# Side-chain swaps in a minibinder against a DUF306 protein

The target was a DUF306 domain-containing protein from Echinicola. Its site comprised a stretch of β-strands and the adjoining loops, presenting threonines, hydrophobic side chains and scattered charges. All structures and binding effects described here were computed, and none was measured.

Target sequence: MIVFGLFSCGGPTDIGKYEWSVREINGAPATQEQLAKLSLKFEAESKVTGQAPCDEFRGKAVYNKDKVKFTTLYTDQNSCDQGALQSAYLSSLENSATYTTTANRMVFFDKDGNITVEFEQKK

Starting binder, 69 residues: SREDLERLWRAFVRAVRRRDARLAMRVFELLVAEARESGYSVDFPRPSSLRESREAEEAFAEFLRRHLQ

Predicted structure:
Amino acid sequence: MIVFGLFSCGGPTDIGKYEWSVREINGAPATQEQLAKLSLKFEAESKVTGQAPCDEFRGKAVYNKDKVKFTTLYTDQNSCDQGALQSAYLSSLENSATYTTTANRMVFFDKDGNITVEFEQKK
Amino acid sequence: SREDLERLWRAFVRAVRRRDARLAMRVFELLVAEARESGYSVDFPRPSSLRESREAEEAFAEFLRRHLQ
Repeated sequence: MIVFGLFSCGGPTDIGKYEWSVREINGAPATQEQLAKLSLKFEAESKVTGQAPCDEFRGKAVYNKDKVKFTTLYTDQNSCDQGALQSAYLSSLENSATYTTTANRMVFFDKDGNITVEFEQKK
Repeated sequence: SREDLERLWRAFVRAVRRRDARLAMRVFELLVAEARESGYSVDFPRPSSLRESREAEEAFAEFLRRHLQ
């Protein structure tokens, strides 16, 4: 009973199993077309990769049941006309401290509990 | 989970306190989705203004008191 209930009833999403596309970056106005191109994927060995507006990015991230921390994110430093959005996205990731999943969404929060980035699970 | 629900609740309340109506509406949508995923049959009207978000806060606070205390 207890084991069956724990495994059968809505267990937490393993955010490492999926790639995520961005739905919203709090405080950074952007079109849905711009946001849909942005991504995040947790990799083995505490690595992380993704697509930012001007570059792919990579670095380190650790997470547990409710906490996330990005430690070193870097790009090839290409410039483009979306540099402000790139800075906002990467800074939002670096400011994130906790996360929540609901349905196919993942939401990051800063240390003060403010939303930083909202994602949708890619298929 | 209860932890996810509580985190979203706090984010909603903060958005209302900051008078950020657009953020409050977005977070409330996520909050209701999480309540439904946790097995509750909830039917809260979607707020479309700061005043409606304050009304939603009061209604959701009562729901939490009734079901999570």

Binder helix 1 lay across target Thr100 and Phe109 and reached the loop from Asp112 to Asn114. Helix 2 ran from target Ile115 past Val107 to Thr102 and Ala103. Each round applied swaps to the best binder so far, termed the reference, and was judged against it.

## Round 1. Asp4His, Arg14Asn and Arg18Gln

Together, Asp4His, Arg14Asn and Arg18Gln pushed predicted binding downward. The original helix 1 residues had hydrogen-bonded to target Thr100, the Asp112 backbone and Asn114, respectively. The variant could not be placed reliably on the target, and no single swap could be blamed. The starting design remained the reference.

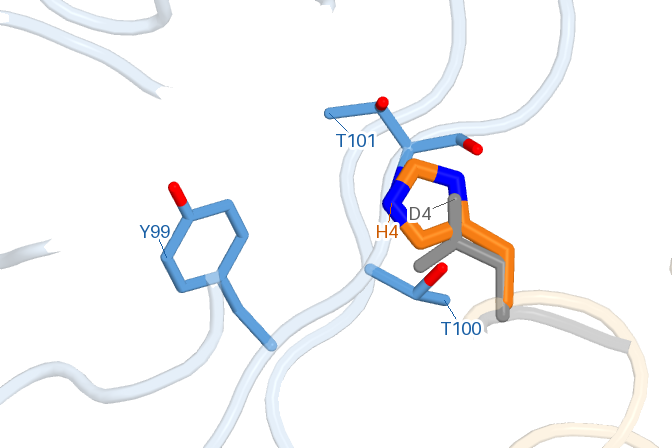
Asp4His near target Tyr99, Thr100 and Thr101, with the old side chain in gray, the new one in orange and target residues in blue. The close-ups each come from a single predicted structure, whose polar contacts are dashed; a bond that most other predictions lack is treated as absent in the text.

## Round 2. Ala59Gln

Ala59Gln was essentially binding-neutral in the prediction. Neither side chain at this helix 3 position engaged the target consistently, which probably explained the indifference. The swap was not kept.

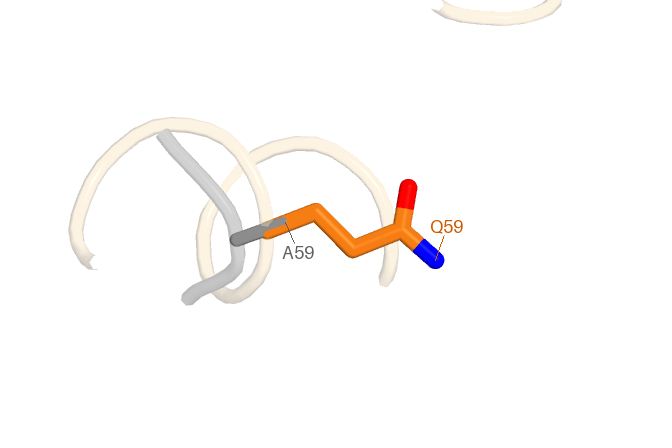
Ala59Gln, with no target residue near enough to draw.

## Round 3. Ala11Trp

The binder was altered by Ala11Trp, and its modelled grip on the target was thereby loosened. The helix 1 alanine had rested against target Phe109, whereas the variant had no well-defined binding position. The bulky indole probably did not fit a space suited to a methyl group, and alanine stayed.

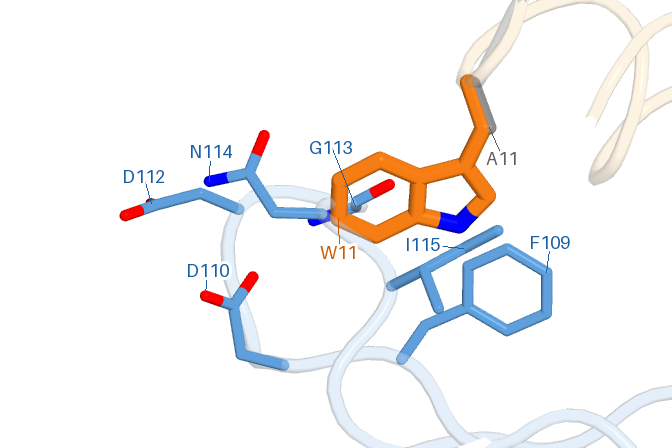
Ala11Trp, overlaid on the reference pose beside target Phe109, Gly113 and Ile115.

## Round 4. Arg7Tyr

What Arg7Tyr did to predicted binding was weaken it. From helix 1, the arginine had formed a salt bridge with target Asp66, hydrogen-bonded to Thr100 and the Tyr99 backbone, and leaned on Phe109. The variant's placement was uncertain, plausibly because tyrosine lacked the charge and flexible reach for these roles. Arginine was retained.

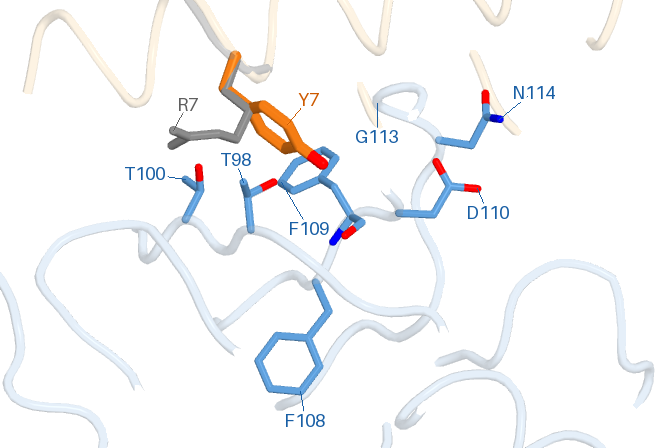
Arg7Tyr, overlaid on the reference pose near target Thr98, Thr100 and Phe109.

## Round 5. Leu30Val

Leu30Val rendered the binder less potent at binding the target, as modelled. The helix 2 leucine had nestled against target Arg105, Val107 and Glu118. No dependable complex emerged with valine, whose shorter, β-branched side chain may have underfilled this patch or suited the helix less well. The reference stood.

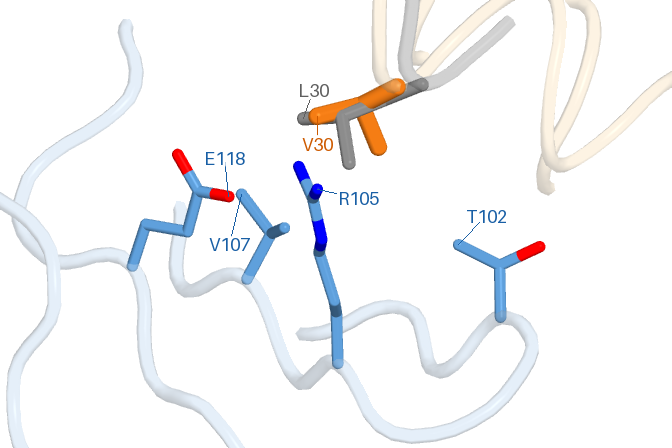
Leu30Val among target Thr102, Arg105, Val107 and Glu118.

## Round 6. Leu8Phe, Arg26Ser and Glu34Ala

Computed affinity after Leu8Phe, Arg26Ser and Glu34Ala was reduced. Binder Leu8 in helix 1 had touched target Thr100. In helix 2, Arg26 had lain against target Glu24, and Glu34 had hydrogen-bonded to target Thr102. Without a trustworthy pose, the effect of added bulk could not be separated from that of shortened polar side chains. All were discarded.

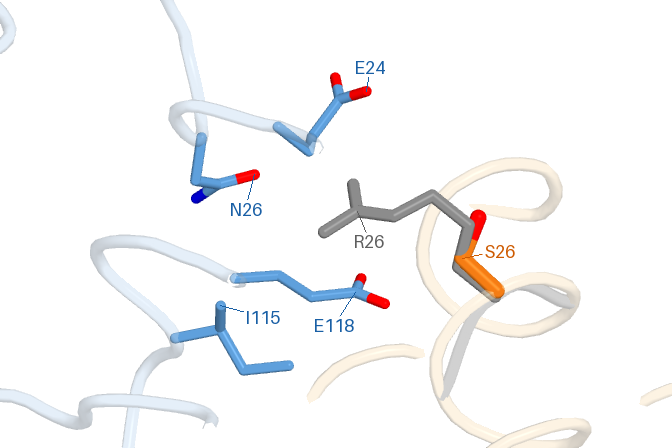
Arg26Ser, overlaid on the reference pose near target Glu24, Asn26, Ile115 and Glu118.

## Round 7. Asp4Ser, Leu8Met and Arg18Glu

Overall, Asp4Ser, Leu8Met and Arg18Glu pushed modelled binding downward. These helix 1 swaps changed side chains that had met target Thr100 and reversed the charge of one that had hydrogen-bonded to target Asn114. The variant found no clear seat, leaving the cause unresolved, and was set aside.

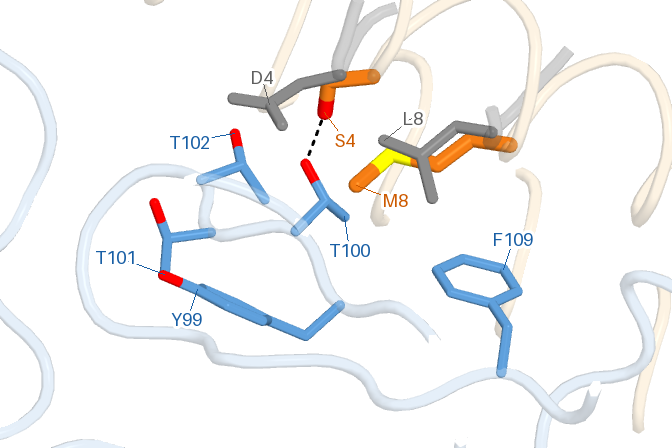
Leu8Met and Asp4Ser near target Thr100, Thr102 and Phe109.

## Round 8. Ala33Glu

Ala33Glu was predicted to be about binding-neutral. The helix 2 alanine had only grazed target Thr102. Glutamate reached target Ala103, but binder Glu37 lost its hydrogen bond to that residue's backbone. The changes may have offset each other, and the reference was unchanged.

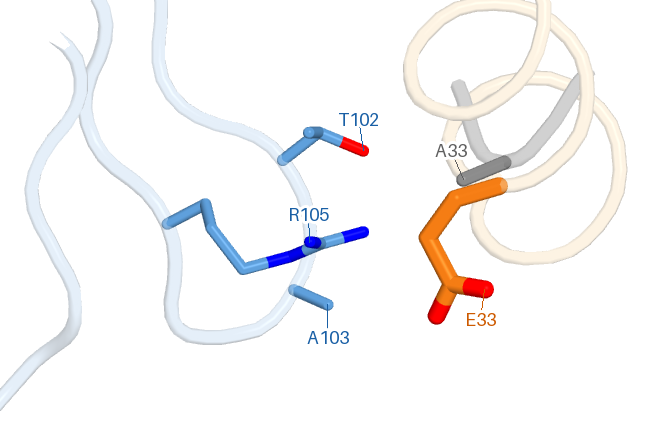
Ala33Glu beside target Thr102, Ala103 and Arg105.

## Round 9. Ala33Leu

The binder was altered by Ala33Leu, and its predicted grip was thereby tightened. Where alanine had scarcely reached target Thr102, leucine settled against target Arg105, although binder Glu37 again lost its bond to the target Ala103 backbone. Nonpolar contact with the arginine's aliphatic stem plausibly outweighed that loss. This variant became the reference.

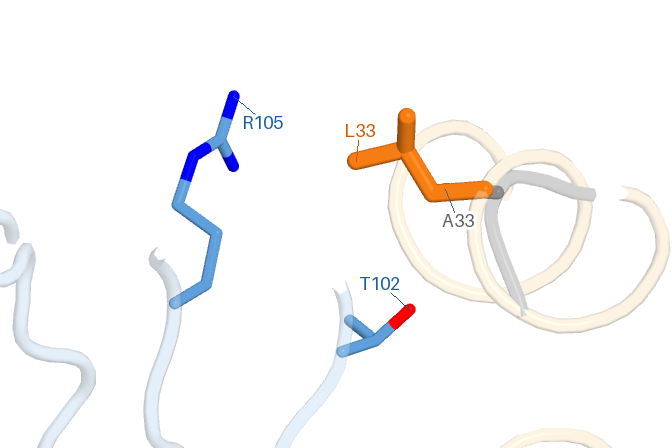
Ala33Leu beside target Thr102 and Arg105.

## Round 10. Arg14Asn

What Arg14Asn did to computed binding was strengthen it greatly. In the current reference, this helix 1 arginine hydrogen-bonded to target Asn114 and the Asp112 backbone, and asparagine did likewise. Elsewhere, binder Leu8 gained contact with target Phe109, and binder Arg10 with target Gly113.

The short amide may have satisfied the same loop partners while letting the helix sit more snugly. The swap was carried forward, having earlier been part of the unfavorable combination in round 1.

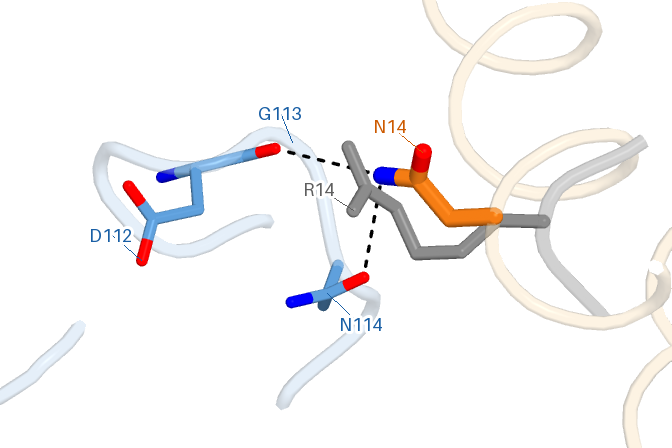
Arg14Asn at target Asp112, Gly113 and Asn114.

## Round 11. Glu58Arg

Glu58Arg rendered the binder neither clearly more nor less potent in predicted binding. The charge reversal lay on helix 3, where neither residue made lasting contact with the target. It was not adopted.

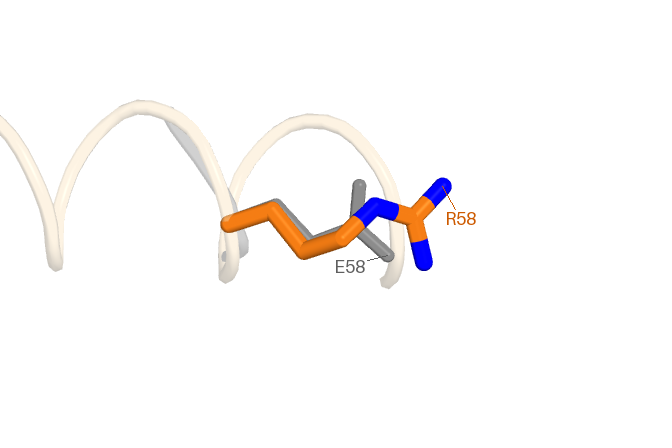
Glu58Arg, with no target residue within drawing distance.

## Round 12. Leu33Glu

Expected affinity after Leu33Glu was reduced. In the current reference, leucine lay against target Thr102 and Ala103, while glutamate met only Ala103. Together with round 8, this suggested that the position rewarded nonpolar bulk rather than length alone. Leucine stayed.

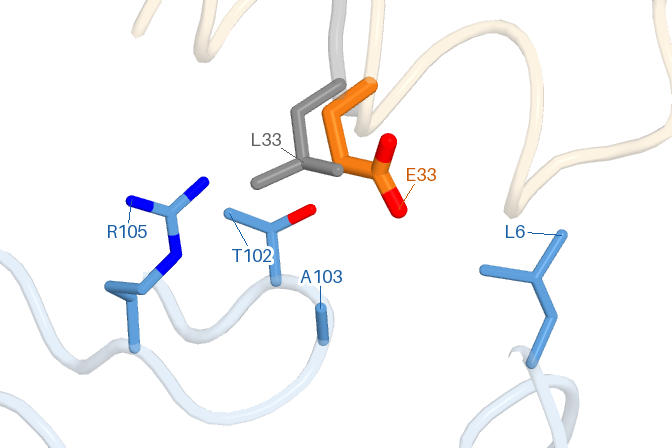
Leu33Glu near target Thr102, Ala103 and Arg105.

## Round 13. Glu34Gln

Glu34Gln pushed predicted binding downward. Like glutamate, the helix 2 glutamine sat against target Thr102 and hydrogen-bonded to it, including through the backbone. Binder Glu37 even gained hydrogen bonds to target Thr102 and the Ala103 backbone. The contacts thus did not explain the decline, although the lost charge may have mattered. Glutamate was retained.

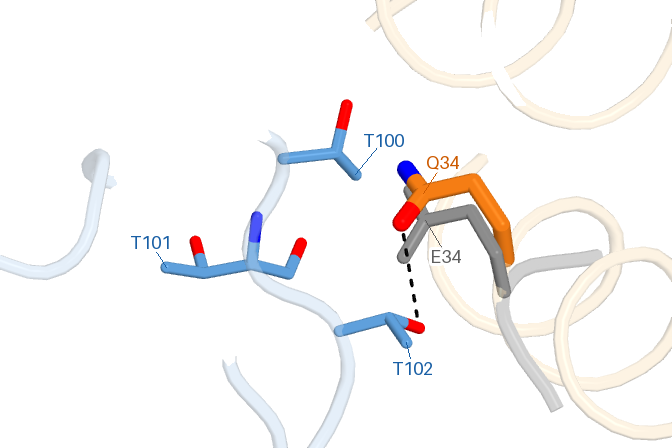
Glu34Gln beside target Thr100, Thr101 and Thr102.

## Round 14. Val27Tyr

Val27Tyr was a large loss for modelled binding. The helix 2 valine had touched target Ile115. Tyrosine also reached target Val107, and binder Arg22 gained a salt bridge with target Glu24. However, helix 1 lost the packing gained in round 10, along with the bond from binder Asn14 to the target Asp112 backbone. The ring may have wedged that helix away, and the swap was dropped.

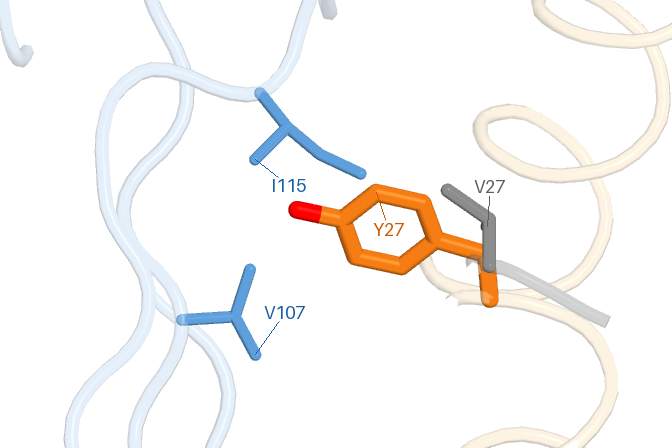
Val27Tyr against target Val107 and Ile115.

## Round 15. Asp4Ala, Val27Ala and Ala59Ser

The binder was altered by Asp4Ala, Val27Ala and Ala59Ser, and its computed grip was thereby tightened. Binder Ala4 still touched target Thr100 without the aspartate's hydrogen bond, Ala27 only brushed target Ile115, and position 59 remained outside the interface.

Binder Arg7 lost its hydrogen bond to target Thr100 and came to rest on Thr98. Binder Arg22 formed a salt bridge with target Glu24, while binder Arg26 left that glutamate and approached the like-charged target Arg23. Smaller side chains at positions 4 and 27 may have eased the fit, but no swap was tested alone. All three entered the reference.

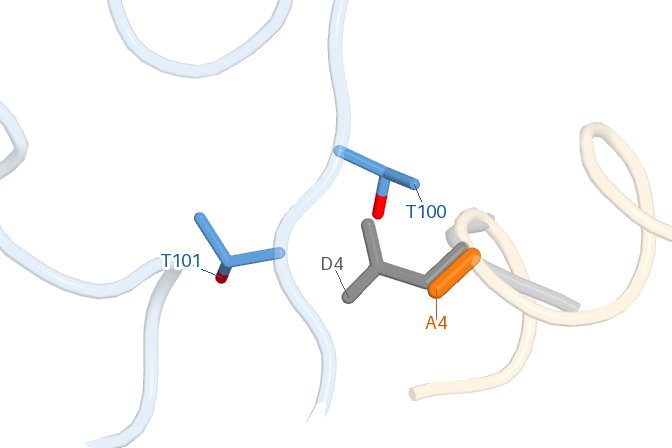
Asp4Ala beside target Thr100 and Thr101.

## Round 16. Arg7Val, Leu8Ser and Ala27Ser

What Arg7Val, Leu8Ser and Ala27Ser did to predicted binding was weaken it severely. Binder Arg7 had engaged target Asp66, Thr98 and Phe109, Leu8 had covered target Thr100 and Phe109, and Ala27 had hardly met target Ile115. The variant lacked a credible bound arrangement and was rejected. Removing charge and nonpolar surface from helix 1 was a likely cause, though not an isolated one.

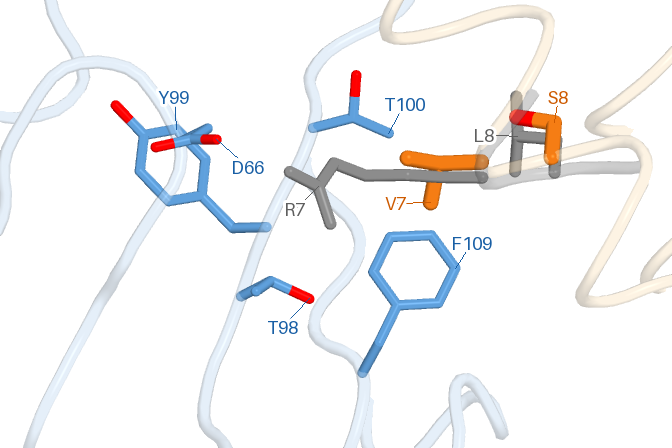
Arg7Val and Leu8Ser, overlaid on the reference pose near target Asp66, Thr98, Thr100 and Phe109.

## Round 17. Leu23Lys, Leu33Glu and Glu57Arg

Leu23Lys, Leu33Glu and Glu57Arg rendered the binder far less potent in modelled binding. Position 23 in helix 2 kept its contact with target Asn26, and position 57 in helix 3 had no steady partner either way. Binder Leu33 had spanned target Thr102, Ala103 and Arg105, whereas glutamate merely skimmed Thr102 and Ala103. Binder Leu8 also left target Thr100, and Glu34 lost its backbone hydrogen bond with target Thr102. Round 12 suggested that Leu33Glu contributed, but the other swaps could have too. None was kept.

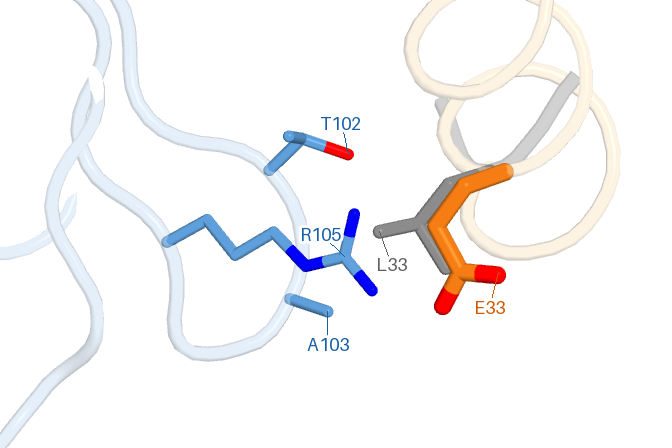
Leu33Glu beside target Thr102, Ala103 and Arg105.

## Round 18. Glu34Asn

Predicted affinity after Glu34Asn was sharply reduced. Asparagine still touched and hydrogen-bonded to target Thr102, but the backbone hydrogen bond disappeared. Binder Glu37 gained bonds to target Thr102 and the Ala103 backbone as its packing shifted from Ala103 to Thr102. Alongside Glu34Gln, this suggested that both charge and reach mattered. The reference stood.

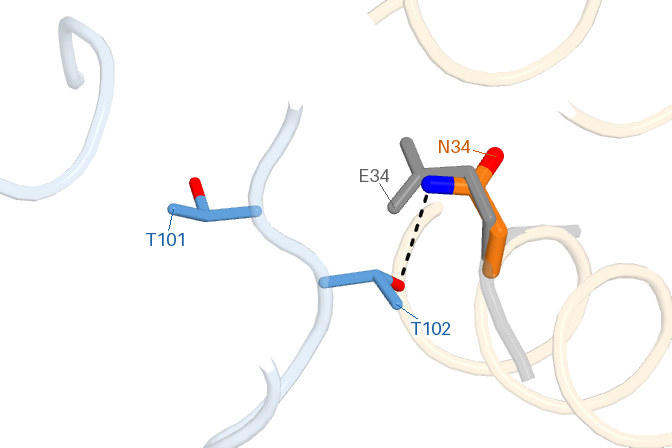
Glu34Asn beside target Thr101 and Thr102.

## The resulting design and the target's preferences

The best design came from round 15 and carried Asp4Ala, Arg14Asn, Val27Ala, Ala33Leu and Ala59Ser. It was predicted to bind far better than the starting design, with a confidently modelled interface.

Final binder sequence: SREALERLWRAFVNAVRRRDARLAMRAFELLVLEARESGYSVDFPRPSSLRESREAEESFAEFLRRHLQ

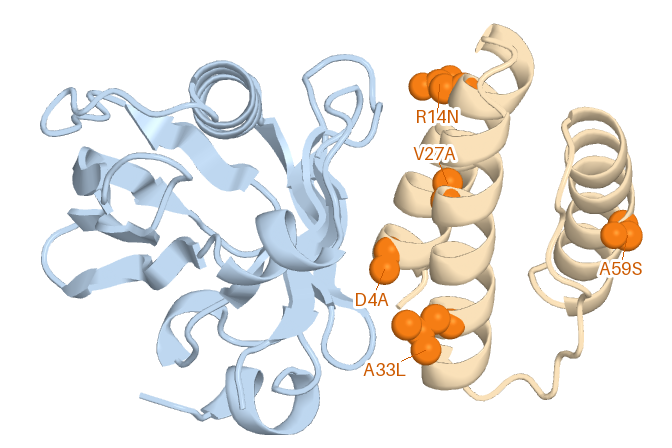
The whole final complex, with the target in pale blue, the binder in pale orange and side chains that differ from the start as orange spheres.

On binder helix 1, the predictions favored a long, positive Arg7 facing target Asp66, a small Ala11 against target Phe109 and Ile115, and a compact, hydrogen-bonding Asn14 at the target loop from Asp112 to Asn114. Binder Leu8 supplied nonpolar cover for target Thr100 and Phe109, although it was never varied alone.

On helix 2, they favored Leu30 over target Arg105, Val107 and Glu118, a hydrophobic Leu33 across target Thr102, Ala103 and Arg105, and a full-length, charged Glu34 bonded to target Thr102. Alanines at binder positions 4 and 27 were favored only as part of a combination, and single swaps on helix 3 made little difference.

The predictions argued against large aromatic residues at binder positions 7, 11 and 27, a shortened side chain at 30, glutamate in place of leucine at 33, and neutral amides at 34. Extra local contact was not rewarded when it came at the expense of the seating of helix 1.